Q: The target is the L-amino acid N-acyltransferase YncA from Amycolatopsis, or perhaps one domain of it. What is it, and what is the binder?
Target sequence: MDLLRIRDVEPGELGELAVLCREHAEFDRGLGEPIPPLPDDLAERLRRQIFGPTPEMWCLVAALGDELVGYASYCWVPSTWRGERYVLLDCLYVREGVRGRAVGRKLFDAGAARARELGAERMQWQTPRENHAGQRFYERLGAHGVGKLRYTVKL
Starting binder: GVTFDSAEAIYKRLLRLTYKAYRRYKKSGKESDKEKFRRIEVVYLNFDDLLWDMEAFAAAGDGDDADDVRAALQARGRSLVADYDALLAALAAE

Predicted structure:
Amino acid sequence: MDLLRIRDVEPGELGELAVLCREHAEFDRGLGEPIPPLPDDLAERLRRQIFGPTPEMWCLVAALGDELVGYASYCWVPSTWRGERYVLLDCLYVREGVRGRAVGRKLFDAGAARARELGAERMQWQTPRENHAGQRFYERLGAHGVGKLRYTVKL
Amino acid sequence: GVTFDSAEAIYKRLLRLTYKAYRRYKKSGKESDKEKFRRIEVVYLNFDDLLWDMEAFAAAGDGDDADDVRAALQARGRSLVADYDALLAALAAE
Repeated sequence: MDLLRIRDVEPGELGELAVLCREHAEFDRGLGEPIPPLPDDLAERLRRQIFGPTPEMWCLVAALGDELVGYASYCWVPSTWRGERYVLLDCLYVREGVRGRAVGRKLFDAGAARARELGAERMQWQTPRENHAGQRFYERLGAHGVGKLRYTVKL
Repeated sequence: GVTFDSAEAIYKRLLRLTYKAYRRYKKSGKESDKEKFRRIEVVYLNFDDLLWDMEAFAAAGDGDDADDVRAALQARGRSLVADYDALLAALAAE
């Protein structure tokens, strides 16, 4: 694993991270997800979420040499039924040219390890029903999926 | 035979080749570069699957069908090494 590094994103990398987020959105659009264009100022918004005075999100990146090739983002979600928090894996994306276990598995394992260090008992996420490759990947990692509908209403 | 370490060495080389071909395709936009990327990617992903199954086999320990599973993994491994060698030969001819 000489060139591949998994680490926290750095403030100077948020422009490159935003490019990965746009690729991720395009991948999901290809699966049929109705994703509107991401904001033009996404990098600045991510700066506030990740590096603001009250951080709301944590982001790991996969670097292959000097280039970011993947990312994973996660945050705490409170659970009413248990009176405690769990970790939501908000995004996990690996650039098309490096899909497979080498990058995706290391990103996932690092995120899970961080969540465990922070005291989380579980990590949850969602993936499109049409993302069969992602579902197989998660199942190989030992995750168990449950079918649910995600409802949205504009406020 | 094909060991985990030997398959992993090929996989790591394929990761680099696949990503290099991907970057060239995204920069050029040429269909020929896309086709080259896809040829390399297929072999890369097949080795990815082999390594997952080899790890699963090692973790399961000795089961009733362990000799049959081991033989099937070895046959897959030999076939994928042949695919890798053919890929390298094809790339060198270009």
A: It is an enzyme that transfers acyl groups onto amino acids. The binder is a 94-residue minibinder that meets it with two helices. Every structure and every verdict on binding here comes from computed prediction; nothing is measured in a laboratory.

Q: What does the site on the target look like?
A: It mixes greasy and charged surface. Leu64, Val69, Val98, Ala102, Val103, Phe137 and Leu141 offer nonpolar contact, as do Met1 to Leu4 near the chain's start. Arg95, Arg101, Arg105, Lys106 and Arg140 bring positive charge, while Glu67 and Glu96 bring negative charge. Binder helix 1 runs past Glu67, Val98 and Ala102; helix 2 covers Arg101, Arg105 and Phe137.

Q: Start with helix 2. What does Trp52Phe do?
A: Trp52 lies against the target's Arg101, Arg105, Phe137, Arg140 and Leu141. With this substitution predicted binding is weaker, so the working design keeps Trp52. The mutant's placement is too uncertain to read new contacts. Phe is still aromatic but smaller, so it probably covers less of this broad patch.

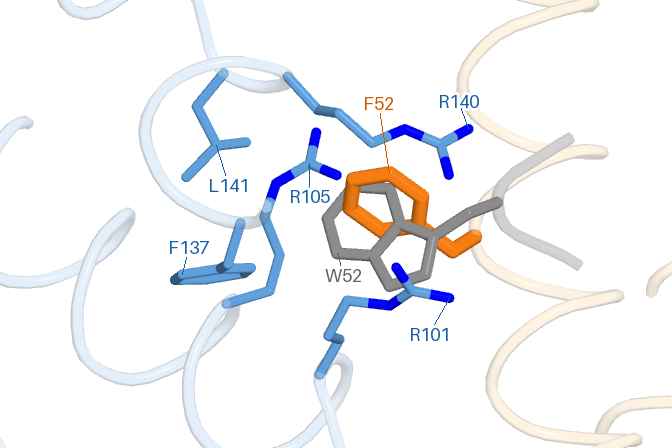
Trp52Phe beside the target's Arg101, Arg105, Phe137, Arg140 and Leu141, with the old side chain gray, the new one orange and target residues blue. Throughout, dashed lines are the polar contacts of just the one model drawn; the text counts only contacts that most of the models share.

Q: And Tyr19Glu, in helix 1?
A: Tyr19 nestles among the target's Leu64, Glu67, Val69, Arg95, Gly97 and Val98, and hydrogen-bonds to Glu67 and Arg95. The mutant loses out: predicted binding is weaker, and Tyr19 stays. No reliable contacts can be given for Glu19. A likely reason is that it swaps an aromatic ring for a negative charge close to the target's own Glu67.

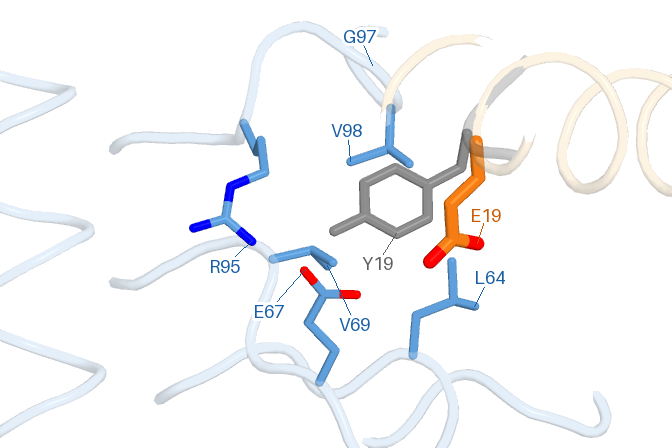
Tyr19Glu, laid onto the earlier design's pose, near the target's Leu64, Glu67, Val69, Arg95, Gly97 and Val98.

Q: Next is Arg38Phe, back in helix 2. What is at stake?
A: Arg38 forms a salt bridge with the target's Glu96. Once it becomes Phe, predicted binding is weaker, and the substitution is dropped. The model does not settle on a trustworthy position for Phe38, but an uncharged side chain cannot keep that salt bridge, which may be the cost.

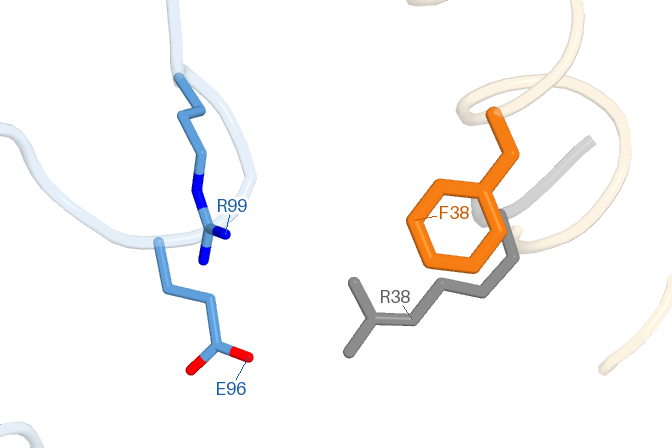
Arg38Phe near the target's Glu96 and Arg99.

Q: Now three at once: Arg23His + Leu45Arg + Glu55Trp.
A: Arg23, in helix 1, pairs with the target's Glu67. In helix 2, Leu45 just grazes Arg99, and Glu55 bridges to Arg101 and Arg105. Predicted binding is weaker for the triple mutant, and none of it is kept. Its contacts cannot be read with confidence. Losing Glu55's negative charge beside two arginines may hurt, but the three changes come together, so the blame cannot be assigned.

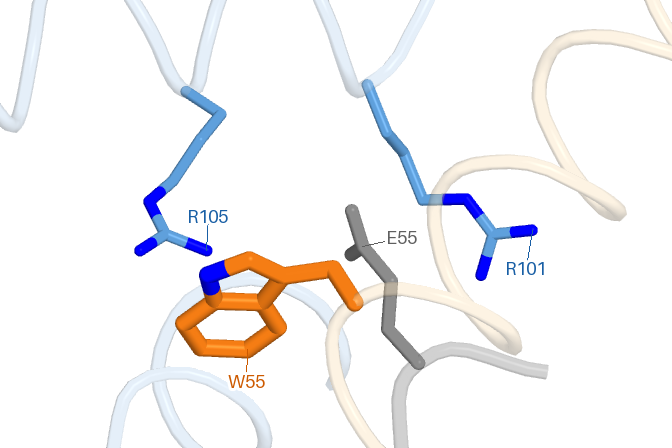
Glu55Trp from the triple mutant, near the target's Arg101 and Arg105.

Q: Another triple, all in helix 1: Lys12Gln + Arg16Val + Tyr22Trp?
A: Lys12 has no steady contact, Arg16 rests on the target's Leu3, and Tyr22 lies against Arg95, Glu96 and Gly97. Here predicted binding is stronger, and all three substitutions enter the working design. Trp22 keeps Arg95 and Gly97 but not Glu96, while Gln12 and Val16 touch nothing steadily. Elsewhere, Glu8 gains a salt bridge with Arg101, Asp49 gains one with Arg136, and Leu15 reaches Ala102, though Tyr19 gives up Arg95 and Gly97 as packing partners. These mixed shifts do not show which substitution helps.

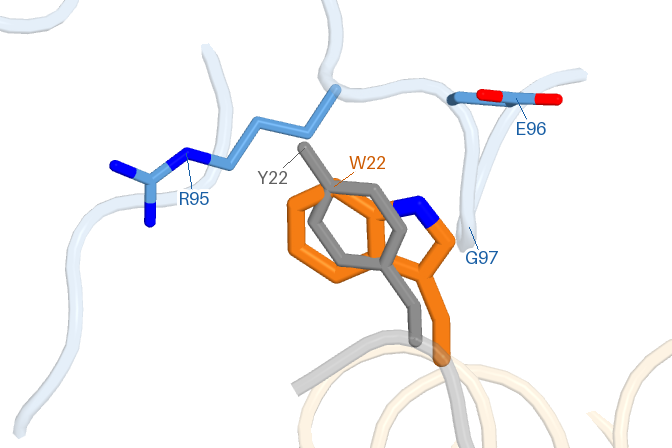
Tyr22Trp from the triple mutant, near the target's Arg95, Glu96 and Gly97.

Q: With those three in place, what about Arg23Gln?
A: Arg23 still pairs with the target's Glu67. Predicted binding is essentially unchanged, so Arg23 is retained. Gln23 replaces the salt bridge with a hydrogen bond to Glu67; that remaining polar contact may be enough to offset the lost charge.

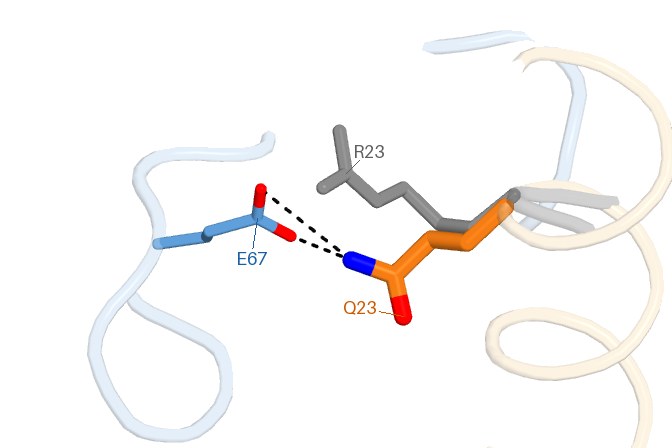
Arg23Gln beside the target's Glu67.

Q: Arg13Ile, also in helix 1?
A: Arg13 has no steady partner on the target. The substitution leaves predicted binding about level and is not adopted. Ile13 makes no steady contact either, which fits the flat result, although Asp49's salt bridge with Arg136 disappears from the model.

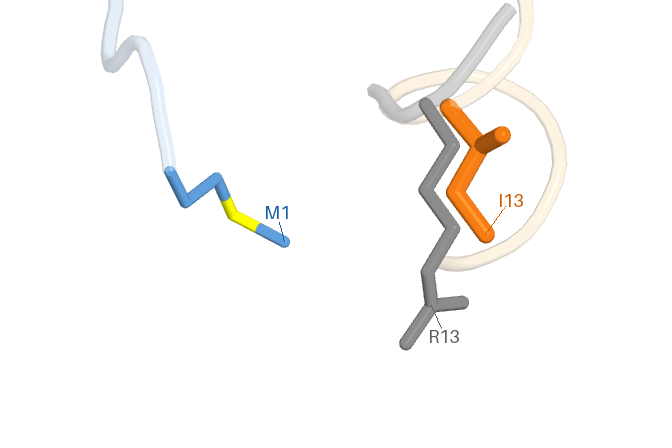
Arg13Ile, with the target's Met1 nearby.

Q: Back to position 23, this time with Arg23Tyr.
A: The side chain being replaced is again the one paired with the target's Glu67. No real change in predicted binding follows, and the working design stands. Tyr23 only brushes Glu67; Trp22 picks up Glu96, and Asp49 loses Arg136. Together with the Gln mutant, this suggests that the salt bridge at position 23 is not essential in the model.

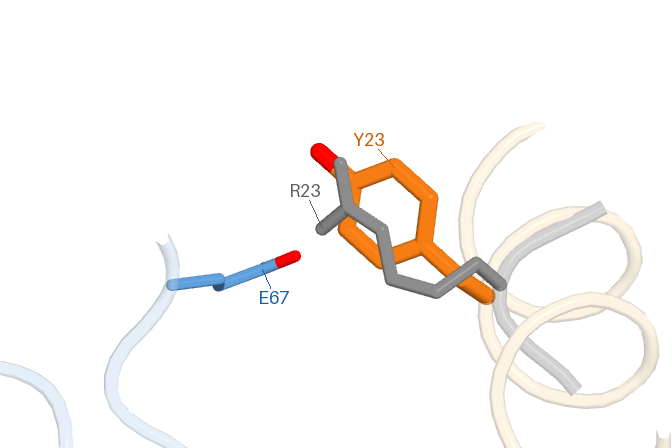
Arg23Tyr beside the target's Glu67.

Q: What happens with Leu15Tyr + Tyr44Asp + Glu55Gln?
A: Leu15, in helix 1, sits against the target's Val98 and Ala102. In helix 2, Tyr44 hydrogen-bonds to the backbone of Arg99, and Glu55 bridges to Arg101 and Arg105. Predicted binding is far weaker, and all three are rejected. The modelled complex is too unsure to show what replaces those contacts. The triple disturbs a greasy contact, a polar one and a charged one together, so no single culprit emerges.

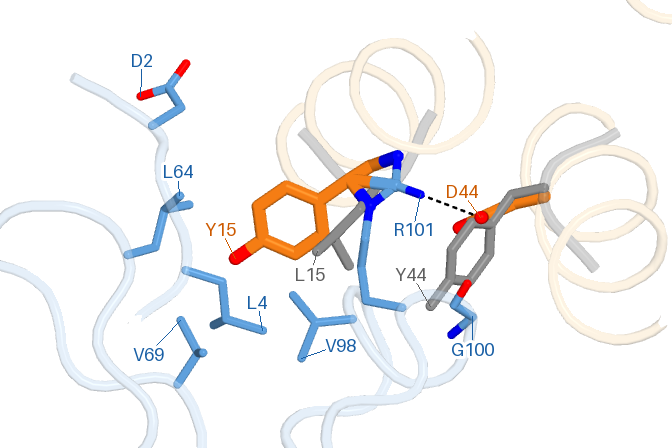
Leu15Tyr and Tyr44Asp near the target's Asp2, Leu4, Leu64, Val69, Val98, Gly100 and Arg101.

Q: And Leu15Ser + Trp22Tyr + Trp52Glu?
A: Leu15 touches the target's Val98 and Ala102, Trp22 covers Arg95 and Gly97, and Trp52 spans Arg101, Arg105, Phe137, Arg140 and Leu141. This mutant also falls well short: predicted binding is much weaker, and the working design is untouched. Again, no new contacts can be trusted. Two nonpolar side chains become polar or charged, a plausible cause, but the shares of the three substitutions remain unknown.

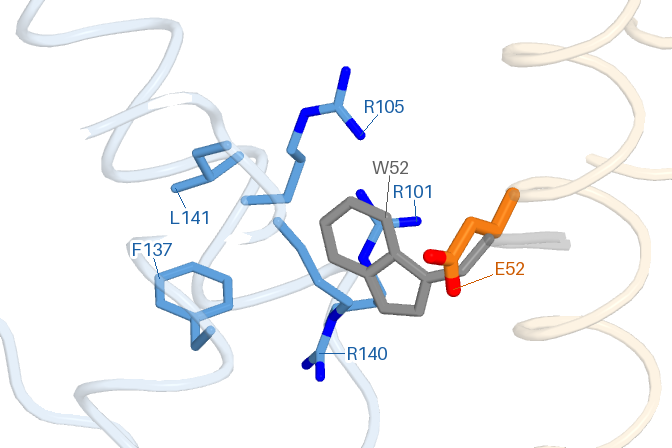
Trp52Glu from the triple mutant, near the target's Arg101, Arg105, Phe137, Arg140 and Leu141.

Q: Tyr44His, on its own?
A: Tyr44 hydrogen-bonds to the backbone of the target's Arg99. With His there, predicted binding holds steady, and Tyr44 remains. His44 has only light contact with Val98 and Arg99. Around it, Glu8 switches from Arg101 to Lys106, Gln12 reaches Leu3 and the backbone of Leu4, and Tyr11 lets go of Arg101. Those gains may balance the losses.

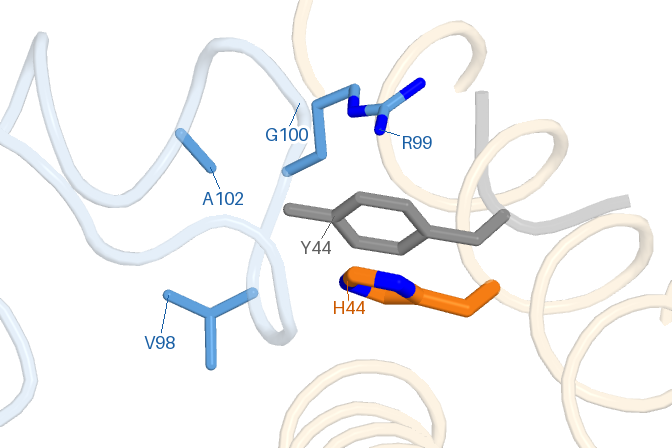
Tyr44His near the target's Val98, Arg99, Gly100 and Ala102.

Q: Asp49Gly, in helix 2?
A: Asp49 forms salt bridges with the target's Arg136 and Arg140. Removing its side chain makes little difference to predicted binding, and the substitution is not carried forward. Gly49 has no steady contact, so these salt bridges appear to contribute little in this model.

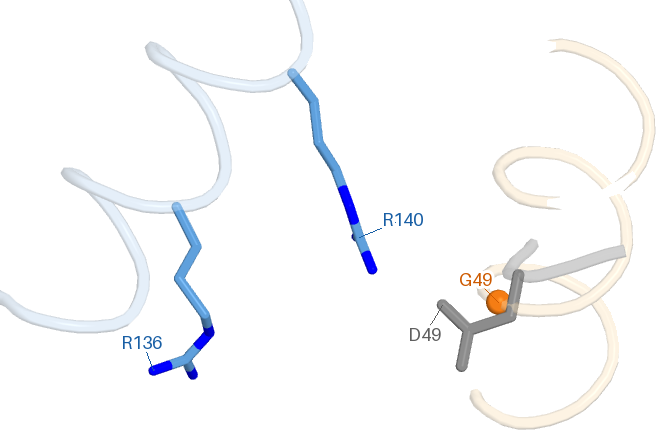
Asp49Gly near the target's Arg136 and Arg140.

Q: Then Arg13Leu + Tyr19Phe + Arg23Gln, all in helix 1.
A: Arg13 is without a steady contact, Tyr19 packs among Leu64, Glu67, Val69 and Val98 of the target while hydrogen-bonding to Glu67, and Arg23 pairs with that same Glu67. The triple comes out on a par with the working design in predicted binding, and is set aside. Phe19 keeps the packing but not the hydrogen bond, Gln23 hardly meets Glu67, and Leu13 skims Leu3. Leu15 gains Leu4, Leu64 and Val103, while Tyr11 and Glu8 lose Arg101. Keeping an aromatic ring at 19 may matter more than its hydroxyl, though the company it keeps here leaves that uncertain.

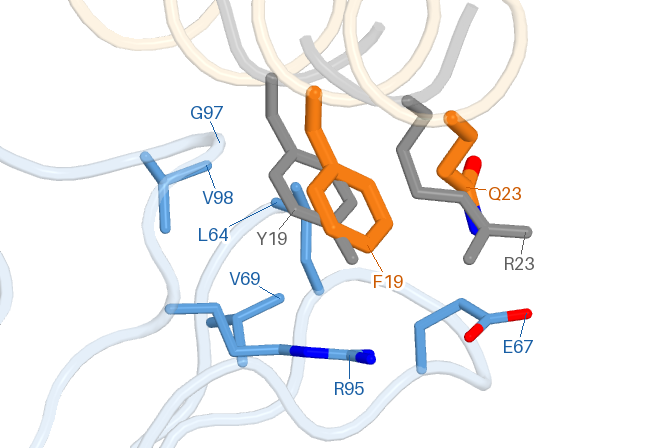
Tyr19Phe and Arg23Gln near the target's Leu64, Glu67, Val69, Arg95, Gly97 and Val98.

Q: Leu45Lys, in helix 2?
A: Leu45 only skirts the target's Arg99. For this mutant predicted binding is stronger, so Lys45 joins the working design. Yet Lys45 skirts Arg99 just as lightly. The changes lie elsewhere: Glu8 moves from Arg101 to Lys106, Gln12 hydrogen-bonds to the backbone of Leu4, Leu15 reaches Leu4, and Tyr11 loses Arg101. The contacts do not explain how position 45 brings the improvement.

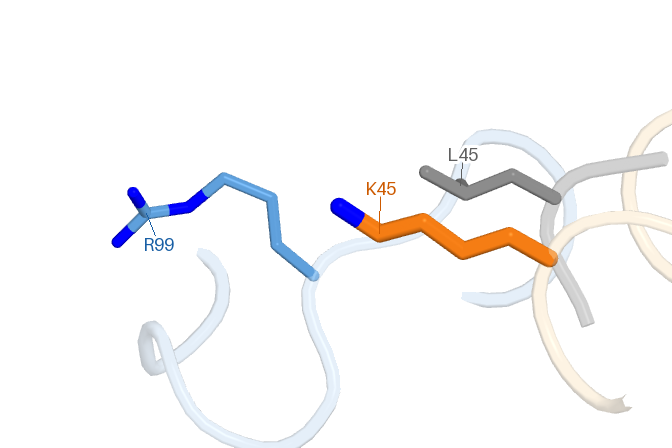
Leu45Lys near the target's Arg99.

Q: Gln12Lys restores the starting residue at 12. Does that matter now?
A: Gln12 is hydrogen-bonded to the backbone of the target's Leu4. Predicted binding stays much the same, and Gln12 is kept. The binder shifts on the surface: Lys12 meets Met1, Tyr11 regains Arg101 and the backbone of Ala102, Glu8 loses Lys106, and Leu15 loses Leu4 and Leu64. One set of contacts seems to stand in for another.

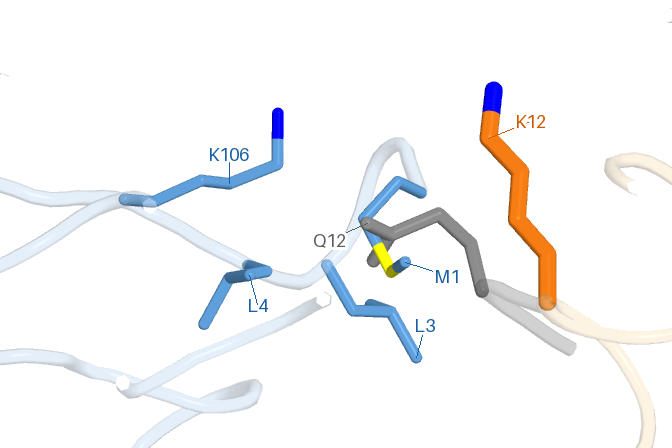
Gln12Lys near the target's Met1, Leu3, Leu4 and Lys106.

Q: Leu15Ile?
A: Leu15 fits against the target's Leu4, Leu64, Val98 and Val103. Predicted binding does not move appreciably, and Leu15 stays. Ile15 touches the same four residues, as expected for a nonpolar side chain of the same size. Tyr11 gains Val103, and Phe37 loses Gly97.

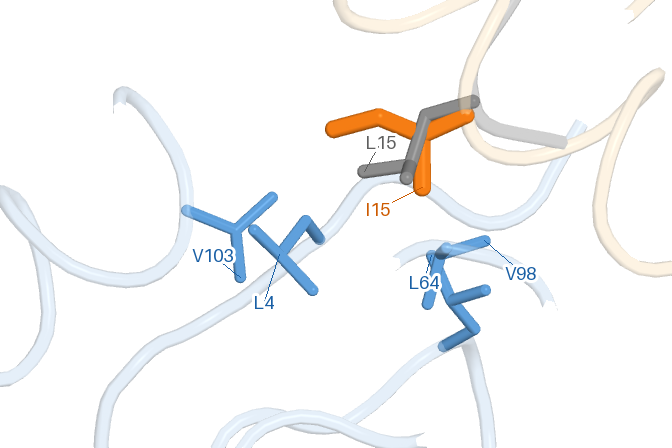
Leu15Ile near the target's Leu4, Leu64, Val98 and Val103.

Q: Tyr11Trp, in helix 1?
A: Tyr11 leans on the target's Ala102. Substituting Trp makes predicted binding far stronger, and Trp11 enters the working design. It now covers Leu4, Ala102, Val103 and Lys106, and Gln12 adds Leu3, while Asp48 loses its packing and salt bridge with Arg101. The larger aromatic surface probably suits this largely nonpolar patch.

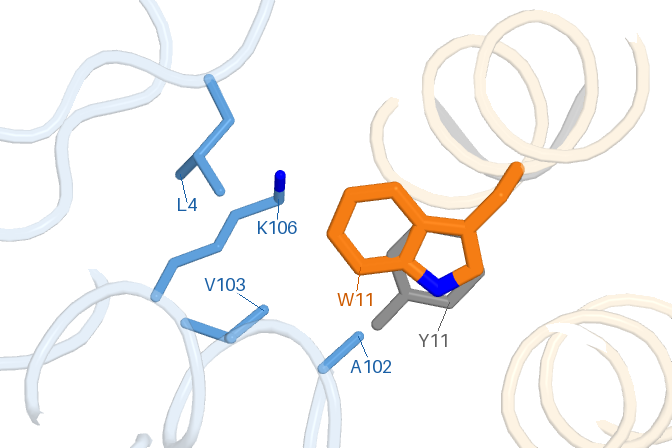
Tyr11Trp near the target's Leu4, Ala102, Val103 and Lys106.

Q: Which design is best overall?
A: It is this last mutant, which carries Tyr11Trp + Lys12Gln + Arg16Val + Tyr22Trp + Leu45Lys. Its predicted binding is far stronger than the starting design's, and its modelled interface is confident.
Final binder: GVTFDSAEAIWQRLLVLTYKAWRRYKKSGKESDKEKFRRIEVVYKNFDDLLWDMEAFAAAGDGDDADDVRAALQARGRSLVADYDALLAALAAE

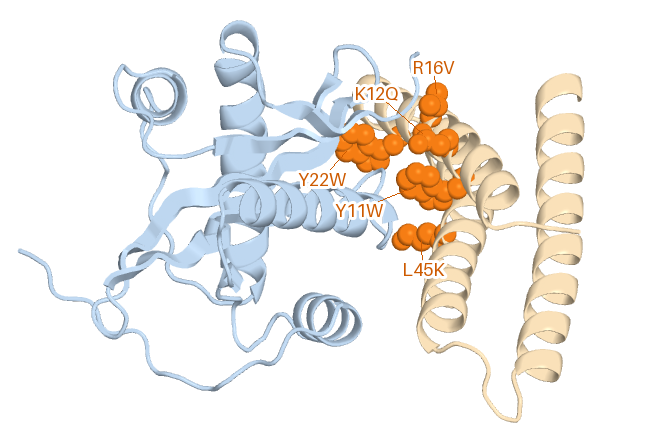
The whole final complex, target pale blue and binder pale orange, with side chains that differ from the start as orange spheres.

Q: So what does this target want from a binder?
A: The predictions favor large aromatics at three binder positions. Trp11 covers Leu4, Ala102, Val103 and Lys106; Trp52 spans Arg101 to Leu141, where even Phe falls short; and position 19 wants an aromatic ring, with Phe apparently tolerated and Glu disfavored. Position 15 suits a nonpolar side chain, Leu or Ile alike; Tyr and Ser appear there only in failing triples, so the case against them is suggestive. Trp22 arrives in a helpful triple, so its own value is unproven.

Charge should complement the target. Arg38 opposite Glu96 looks worth keeping, and Glu55 beside Arg101 and Arg105 probably is too, though it is replaced only in combinations. Not every polar contact counts equally: positions 23, 44 and 49 each accept a single substitution with little predicted change. Lys45 helps for reasons the contacts leave open. What to avoid, above all, is shrinking Trp52, putting an acid at 19, or giving up Arg38's charge.